# Mutating a nanobody against a putative pterin-4-alpha-carbinolamine dehydratase

The target is a putative pterin-4-alpha-carbinolamine dehydratase from Gordoniaceae.

Target sequence: MAPSPRKPVTAADASTRLSDPWRVIGNSVRAGYNTQSMARGVRFLHRIAQEAEIADHHPDIDLRYGTIHLTISTHSSHRITEADVGLANLIAQIARELELEPLSIPETRFDVAIDALDIDRIRPFWLAVLGYTQLDGEARELAAADLVDPAGRLPAIWFQQMDSERSQRNRIHIDLWIPHDEVDARLQAARDAGGTLVSDEFAPSWWVLADAEGNEVCLCTWQERADKGFIGA

Starting nanobody, numbered sequentially along the chain: EVQLLESGGGEVQPGGSLRLSCAASGFTLSLFDMHWYRQAPGKQREWVSTIFQRGLTYYAESVKGRFTISRDNAKNTLYLQMSSLRAEDTAVYYCARIGKGPYGGTVWGQGTLVTVKP

All structures and outcomes here are computed, and none has been confirmed by experiment.

## Tyr58Glu and Ile98Leu

These mutations alter CDR2 and CDR3 of the starting nanobody, which has no reliably predicted position on the target. The variant ranks worse. It cannot be placed either, so no contacts explain the result, and the parent sequence stays.

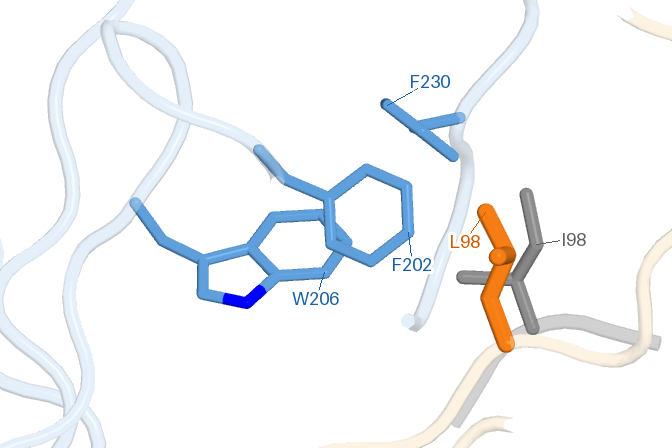
Ile98Leu is shown with the old side chain gray, the new one orange, and target Phe202, Trp206 and Phe230 blue. The close-ups each come from a single predicted structure, whose polar contacts are dashed; a bond that most other predictions lack is treated as absent in the text.

## Asp33Pro, Phe52Gly and Tyr58Ile

The still unplaced nanobody gives up a charge in CDR1 and two aromatic rings in CDR2. Predicted affinity rises, making this the parent sequence. A defined interface appears: Ile58 rests against target Gly229 and Ile231, Gly52 grazes target Glu141 and Ile231, and Pro33 has no consistent partner. Removing bulk may let CDR2 approach the surface.

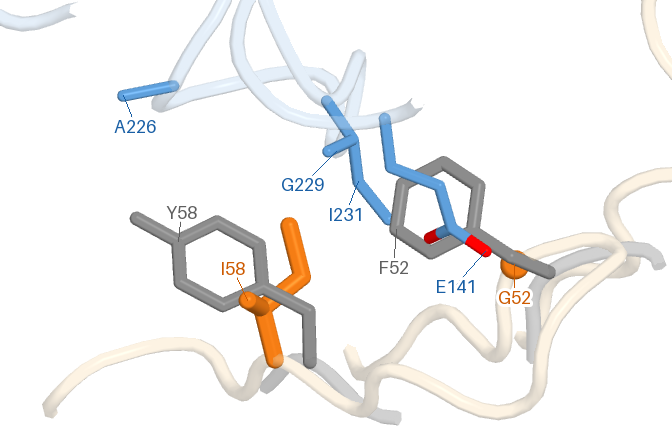
Tyr58Ile and Phe52Gly appear with target Glu141, Gly229 and Ile231.

## Gly99Gln, Gly101Ser and Tyr103His

In CDR3, Gly99 brushes target Gln160, Gly101 lacks a stable contact, and Tyr103 lies against target Arg166 and Gln168. The variant outperforms in silico and is carried forward. Gln99 now presses against target Gln160, Ser101 makes light contacts, and His103 hydrogen-bonds to target Glu216. Framework Trp108 also reaches target Glu201 and Phe202. The new polar side chains plausibly suit this polar patch, though their contributions cannot be separated.

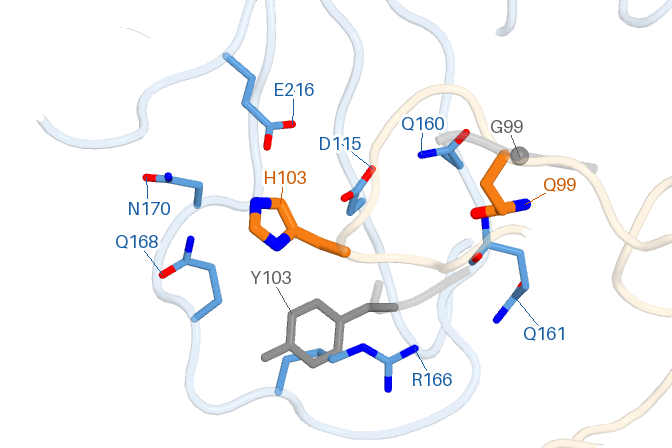
Tyr103His and Gly99Gln appear with target Gln160, Gln168 and Glu216.

## Ile58Asn, Ile98Leu and Gln99Tyr

Ile58 contacts target Gly229 and Ile231, Ile98 sits among target Phe202, Trp206 and Phe230, and Gln99 meets target Gln160. Together the mutations are predicted to destabilize the complex severely. No reliable pose remains, perhaps because two hydrophobic contacts are disturbed at once.

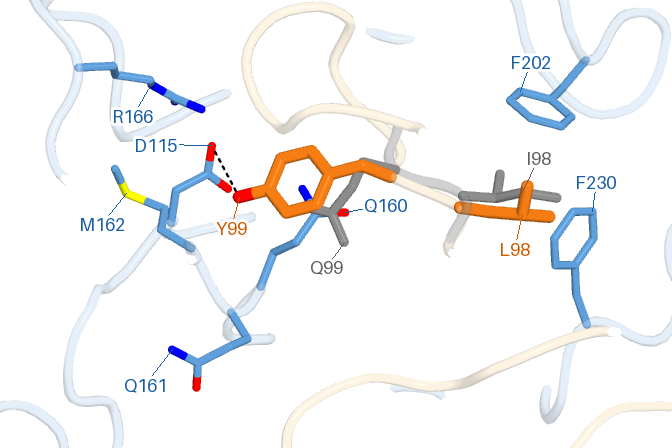
Gln99Tyr and Ile98Leu appear with target Gln160, Phe202 and Phe230.

## Leu31Tyr, Arg54Ser and Leu56Ile

Leu31 touches target Gln161, and Leu56 touches target Glu138, Glu141, Leu142 and Ile231. Arg54 makes a backbone hydrogen bond to target Glu141 but lies near target Arg123 and Arg140. The combination is expected to help and becomes the parent sequence.

Ser54 keeps the backbone bond and adds another hydrogen bond to the same glutamate, while Tyr31 and Ile56 retain most earlier contacts. Relief of charge repulsion probably contributes. Elsewhere, nanobody Val2 replaces Phe32 against target Asp163, and nanobody Trp108 loses its bond to target Glu201.

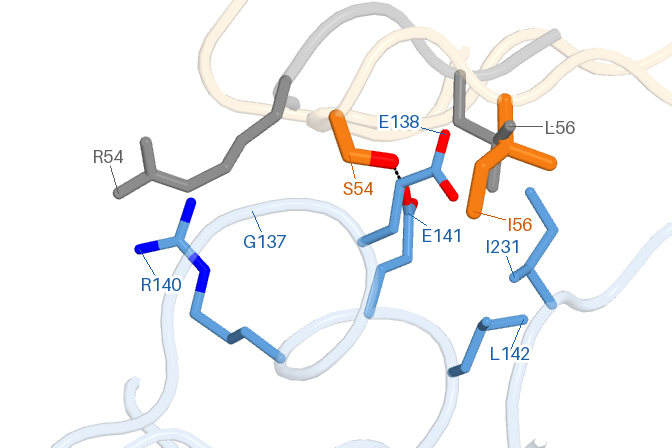
Arg54Ser and Leu56Ile appear with target Glu138, Arg140, Glu141 and Leu142.

## Ser54Gly, Ile56Gly and His103Tyr

Ser54 and His103 hydrogen-bond to target Glu141 and Glu216, respectively, while Ile56 covers target Glu138, Leu142 and Ile231. Predicted affinity falls sharply, and the nanobody's placement becomes uncertain. The two glycines may both strip contacts from CDR2 and loosen the loop.

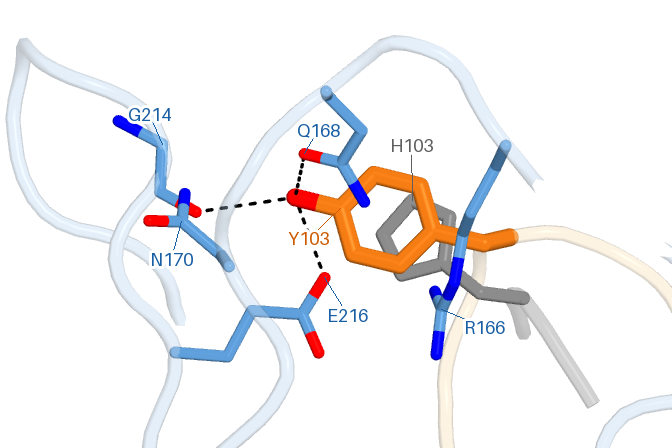
His103Tyr appears with target Arg166, Gln168 and Glu216.

## Ser54Ala, Gly55Glu and Arg97Thr

Ser54 bonds to target Glu141, Gly55 skims that residue, and Arg97 forms a salt bridge with target Asp163. This variant underperforms in silico. Ala54 keeps only the backbone hydrogen bond, Glu55 stays peripheral, and Thr97 has no lasting contact. The lost polar interactions likely outweigh small packing gains elsewhere.

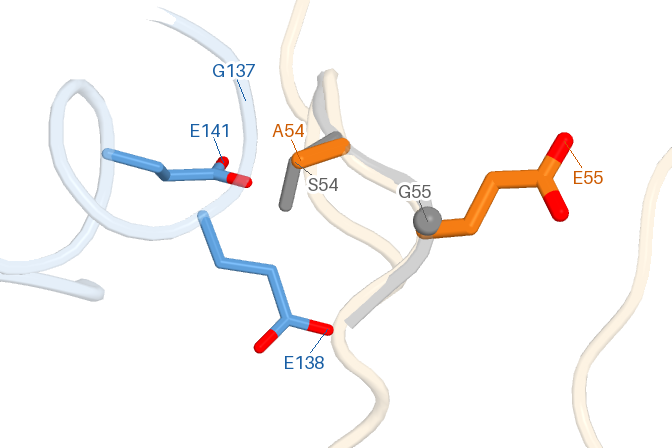
Ser54Ala and Gly55Glu appear with target Gly137, Glu138 and Glu141.

## Tyr31Asn and Phe32Ser

Both of these CDR1 aromatic residues lean on target Gln161. The variant ranks better and takes over as the parent sequence. Asn31 only brushes that glutamine, and Ser32 has no regular partner, so the contacts do not explain the gain.

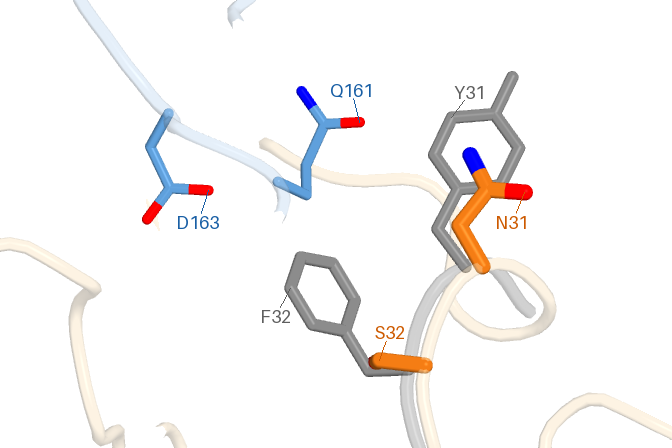
Tyr31Asn and Phe32Ser appear with target Gln161 and Asp163.

## Pro33Asn and Gly52Tyr

Pro33 and Gly52 both lightly touch target Glu141, and Gly52 also grazes target Ile231. The pair is expected to hurt badly. The complex has no dependable arrangement, possibly because a ring at position 52 crowds the interface.

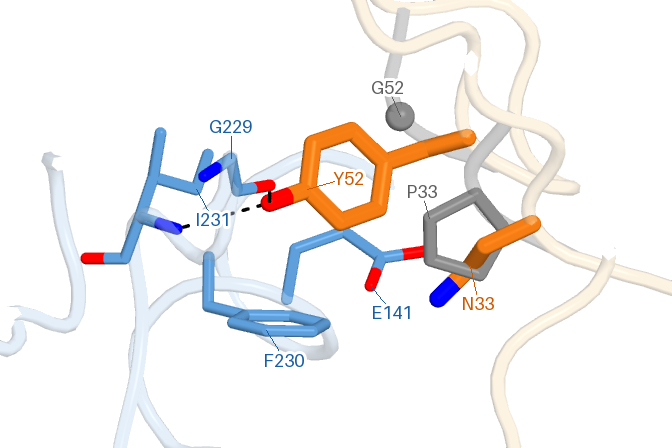
Gly52Tyr and Pro33Asn appear with target Glu141 and Ile231.

## Gln53Pro and Lys100Arg

Gln53 makes a backbone hydrogen bond to target Glu141. Lys100 lies along target Trp158, Trp206 and Cys218 and forms a salt bridge with target Asp175. Predicted affinity falls. Arg100 preserves the bridge and most packing, whereas Pro53 loses the hydrogen bond. Proline's lack of a backbone NH is a plausible cause, although the larger arginine may also matter.

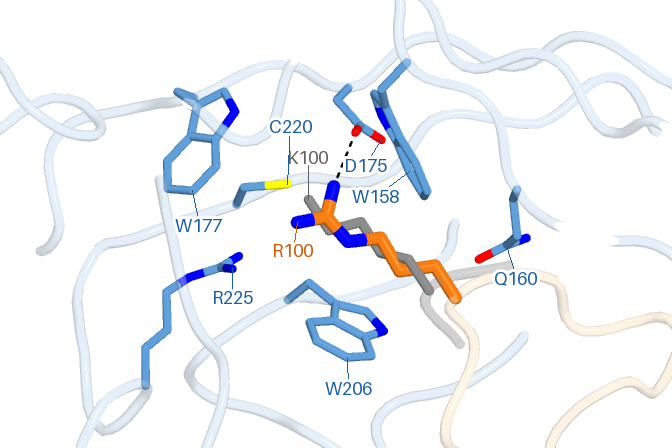
Lys100Arg appears with target Trp158, Asp175, Trp206 and Arg225.

## Ile56Leu and His103Tyr

Ile56 contacts target Glu138, Leu142 and Ile231, and His103 hydrogen-bonds to target Gln168 and Glu216. The variant ranks worse than the parent sequence. Leu56 no longer reaches target Ile231, and Tyr103 keeps its packing but loses the bond to target Glu216. Either loss could be responsible, since even similar side chains position their atoms differently.

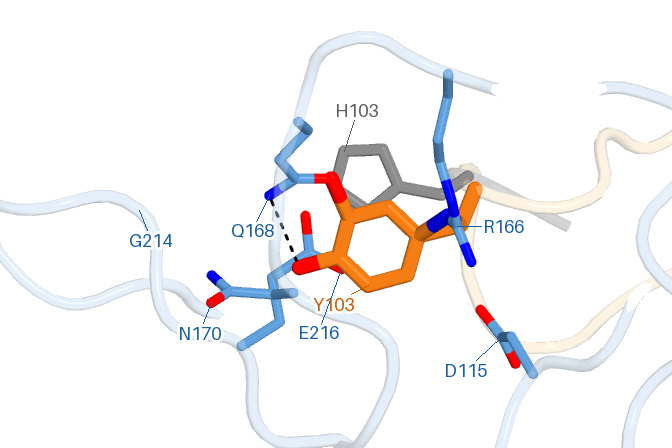
His103Tyr is drawn beside target Asp115, Arg166, Gln168 and Glu216.

## Ser54Thr, Ile56Thr and Gly104His

Ser54 bonds to target Glu141, Ile56 spans target Glu138, Leu142 and Ile231, and Gly104 has no consistent contact. In silico, the variant underperforms by a wide margin. Thr54 preserves both hydrogen bonds, but Thr56 trades packing against target Glu138 and Leu142 for a bond to target Glu141. His104 meets target Met162. Lost hydrophobic burial, or strain from replacing a loop glycine, may outweigh the new contacts.

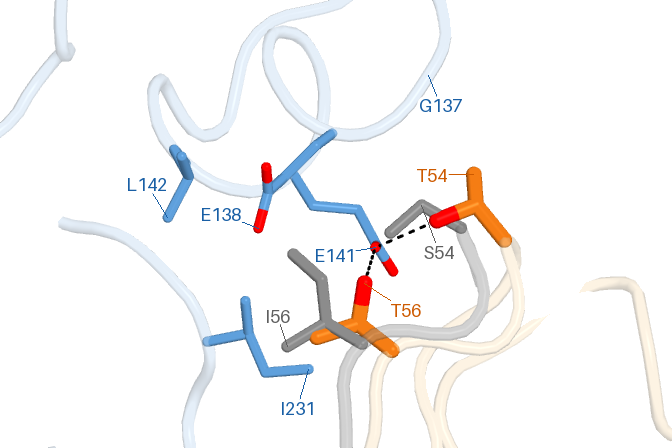
Ser54Thr and Ile56Thr appear with target Glu141, Leu142 and Ile231.

## Ile56Leu, Gln99Gly and Ser101Gly

Ile56 links target Leu142 and Ile231, Gln99 rests on target Gln160 and bonds to the backbone of target Gln161, and Ser101 skims nearby polar residues. Reverting all three is predicted to destabilize the complex. Leu56 again misses target Ile231, and the glycines make only glancing contacts, which suggests a looser hold by both loops.

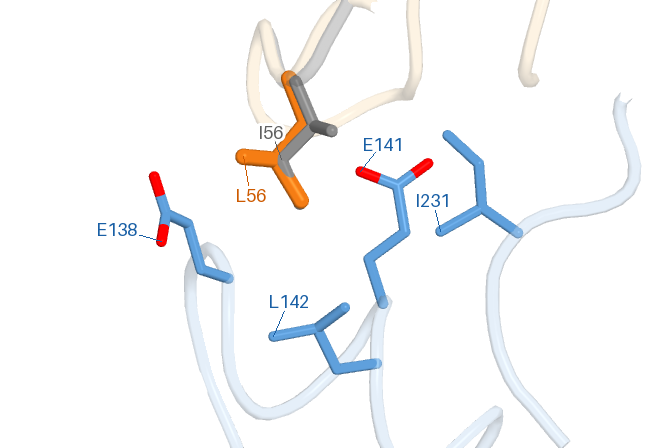
Ile56Leu appears with target Glu138, Leu142 and Ile231.

## Gly52Phe, Ile56Leu and Gln99Gly

Gly52 and Ile56 both border target Ile231, while Gln99 engages target Gln160 and Gln161. Predicted affinity falls steeply. Phe52 presses on target Glu141 and Ile231, but Leu56 retains only target Glu138, and nanobody positions 53 and 99 lose their hydrogen bonds. The ring may gain its contacts by displacing the rest of CDR2.

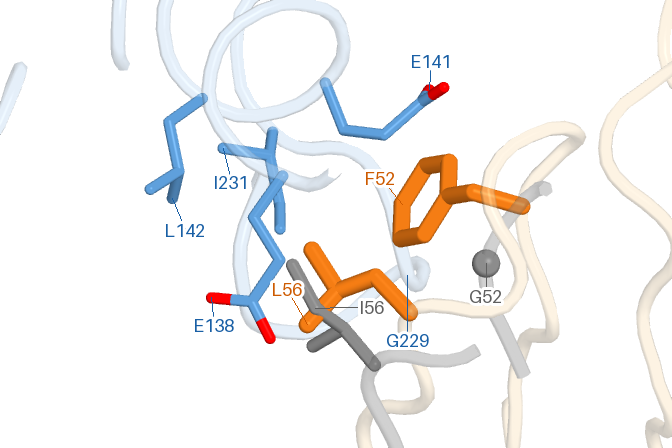
Ile56Leu and Gly52Phe appear with target Glu138, Glu141, Leu142 and Ile231.

## Gly52Asp and Arg97Asn

Gly52 sits near target Glu141 and Ile231, and Arg97 pairs with target Asp163. The variant ranks far worse and cannot be placed with confidence. Putting an acid near the target's glutamate while removing a salt bridge probably costs at both sites.

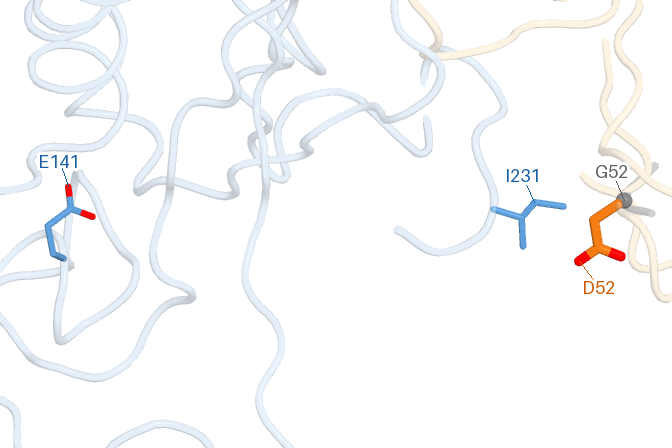
Gly52Asp appears with target Glu141 and Ile231.

## The resulting design and what the target favors

The best design, which ranks far better than the start and has a confidently predicted interface, carries Leu31Asn, Phe32Ser, Asp33Pro, Phe52Gly, Arg54Ser, Leu56Ile, Tyr58Ile, Gly99Gln, Gly101Ser and Tyr103His.

Final sequence: EVQLLESGGGEVQPGGSLRLSCAASGFTLSNSPMHWYRQAPGKQREWVSTIGQSGITIYAESVKGRFTISRDNAKNTLYLQMSSLRAEDTAVYYCARIQKSPHGGTVWGQGTLVTVKP

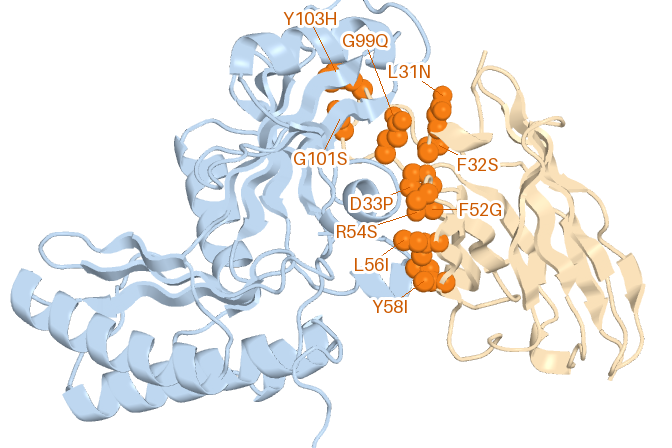
The whole complex shows the target in pale blue, the nanobody in pale orange, and the mutated side chains as orange spheres.

Because mutations always came in groups, preferences at single positions are inferences. In CDR2, the predictions favor glycine at 52, a backbone able to hydrogen-bond at 53, and a small, neutral hydroxyl side chain at 54, all facing target Glu141. They also favor isoleucines at 56 and 58 around target Ile231.

In CDR3, they favor positive charges at 97 and 100 for target Asp163 and Asp175, and a hydrophobic residue at 98 for the target's aromatic cluster. Glutamine at 99 and histidine at 103 supply hydrogen bonds to target Gln161, Gln168 and Glu216. The unmutated nanobody residues His35, Tyr37, Trp47 and Thr50 hold the target's C-terminal segment, while aromatic contacts from positions 31 and 32 appear dispensable.

The predictions disfavor combinations that put bulk or negative charge at 52, proline at 53, arginine at 54, a small or polar residue at 56, a neutral residue at 97, or tyrosine at 103.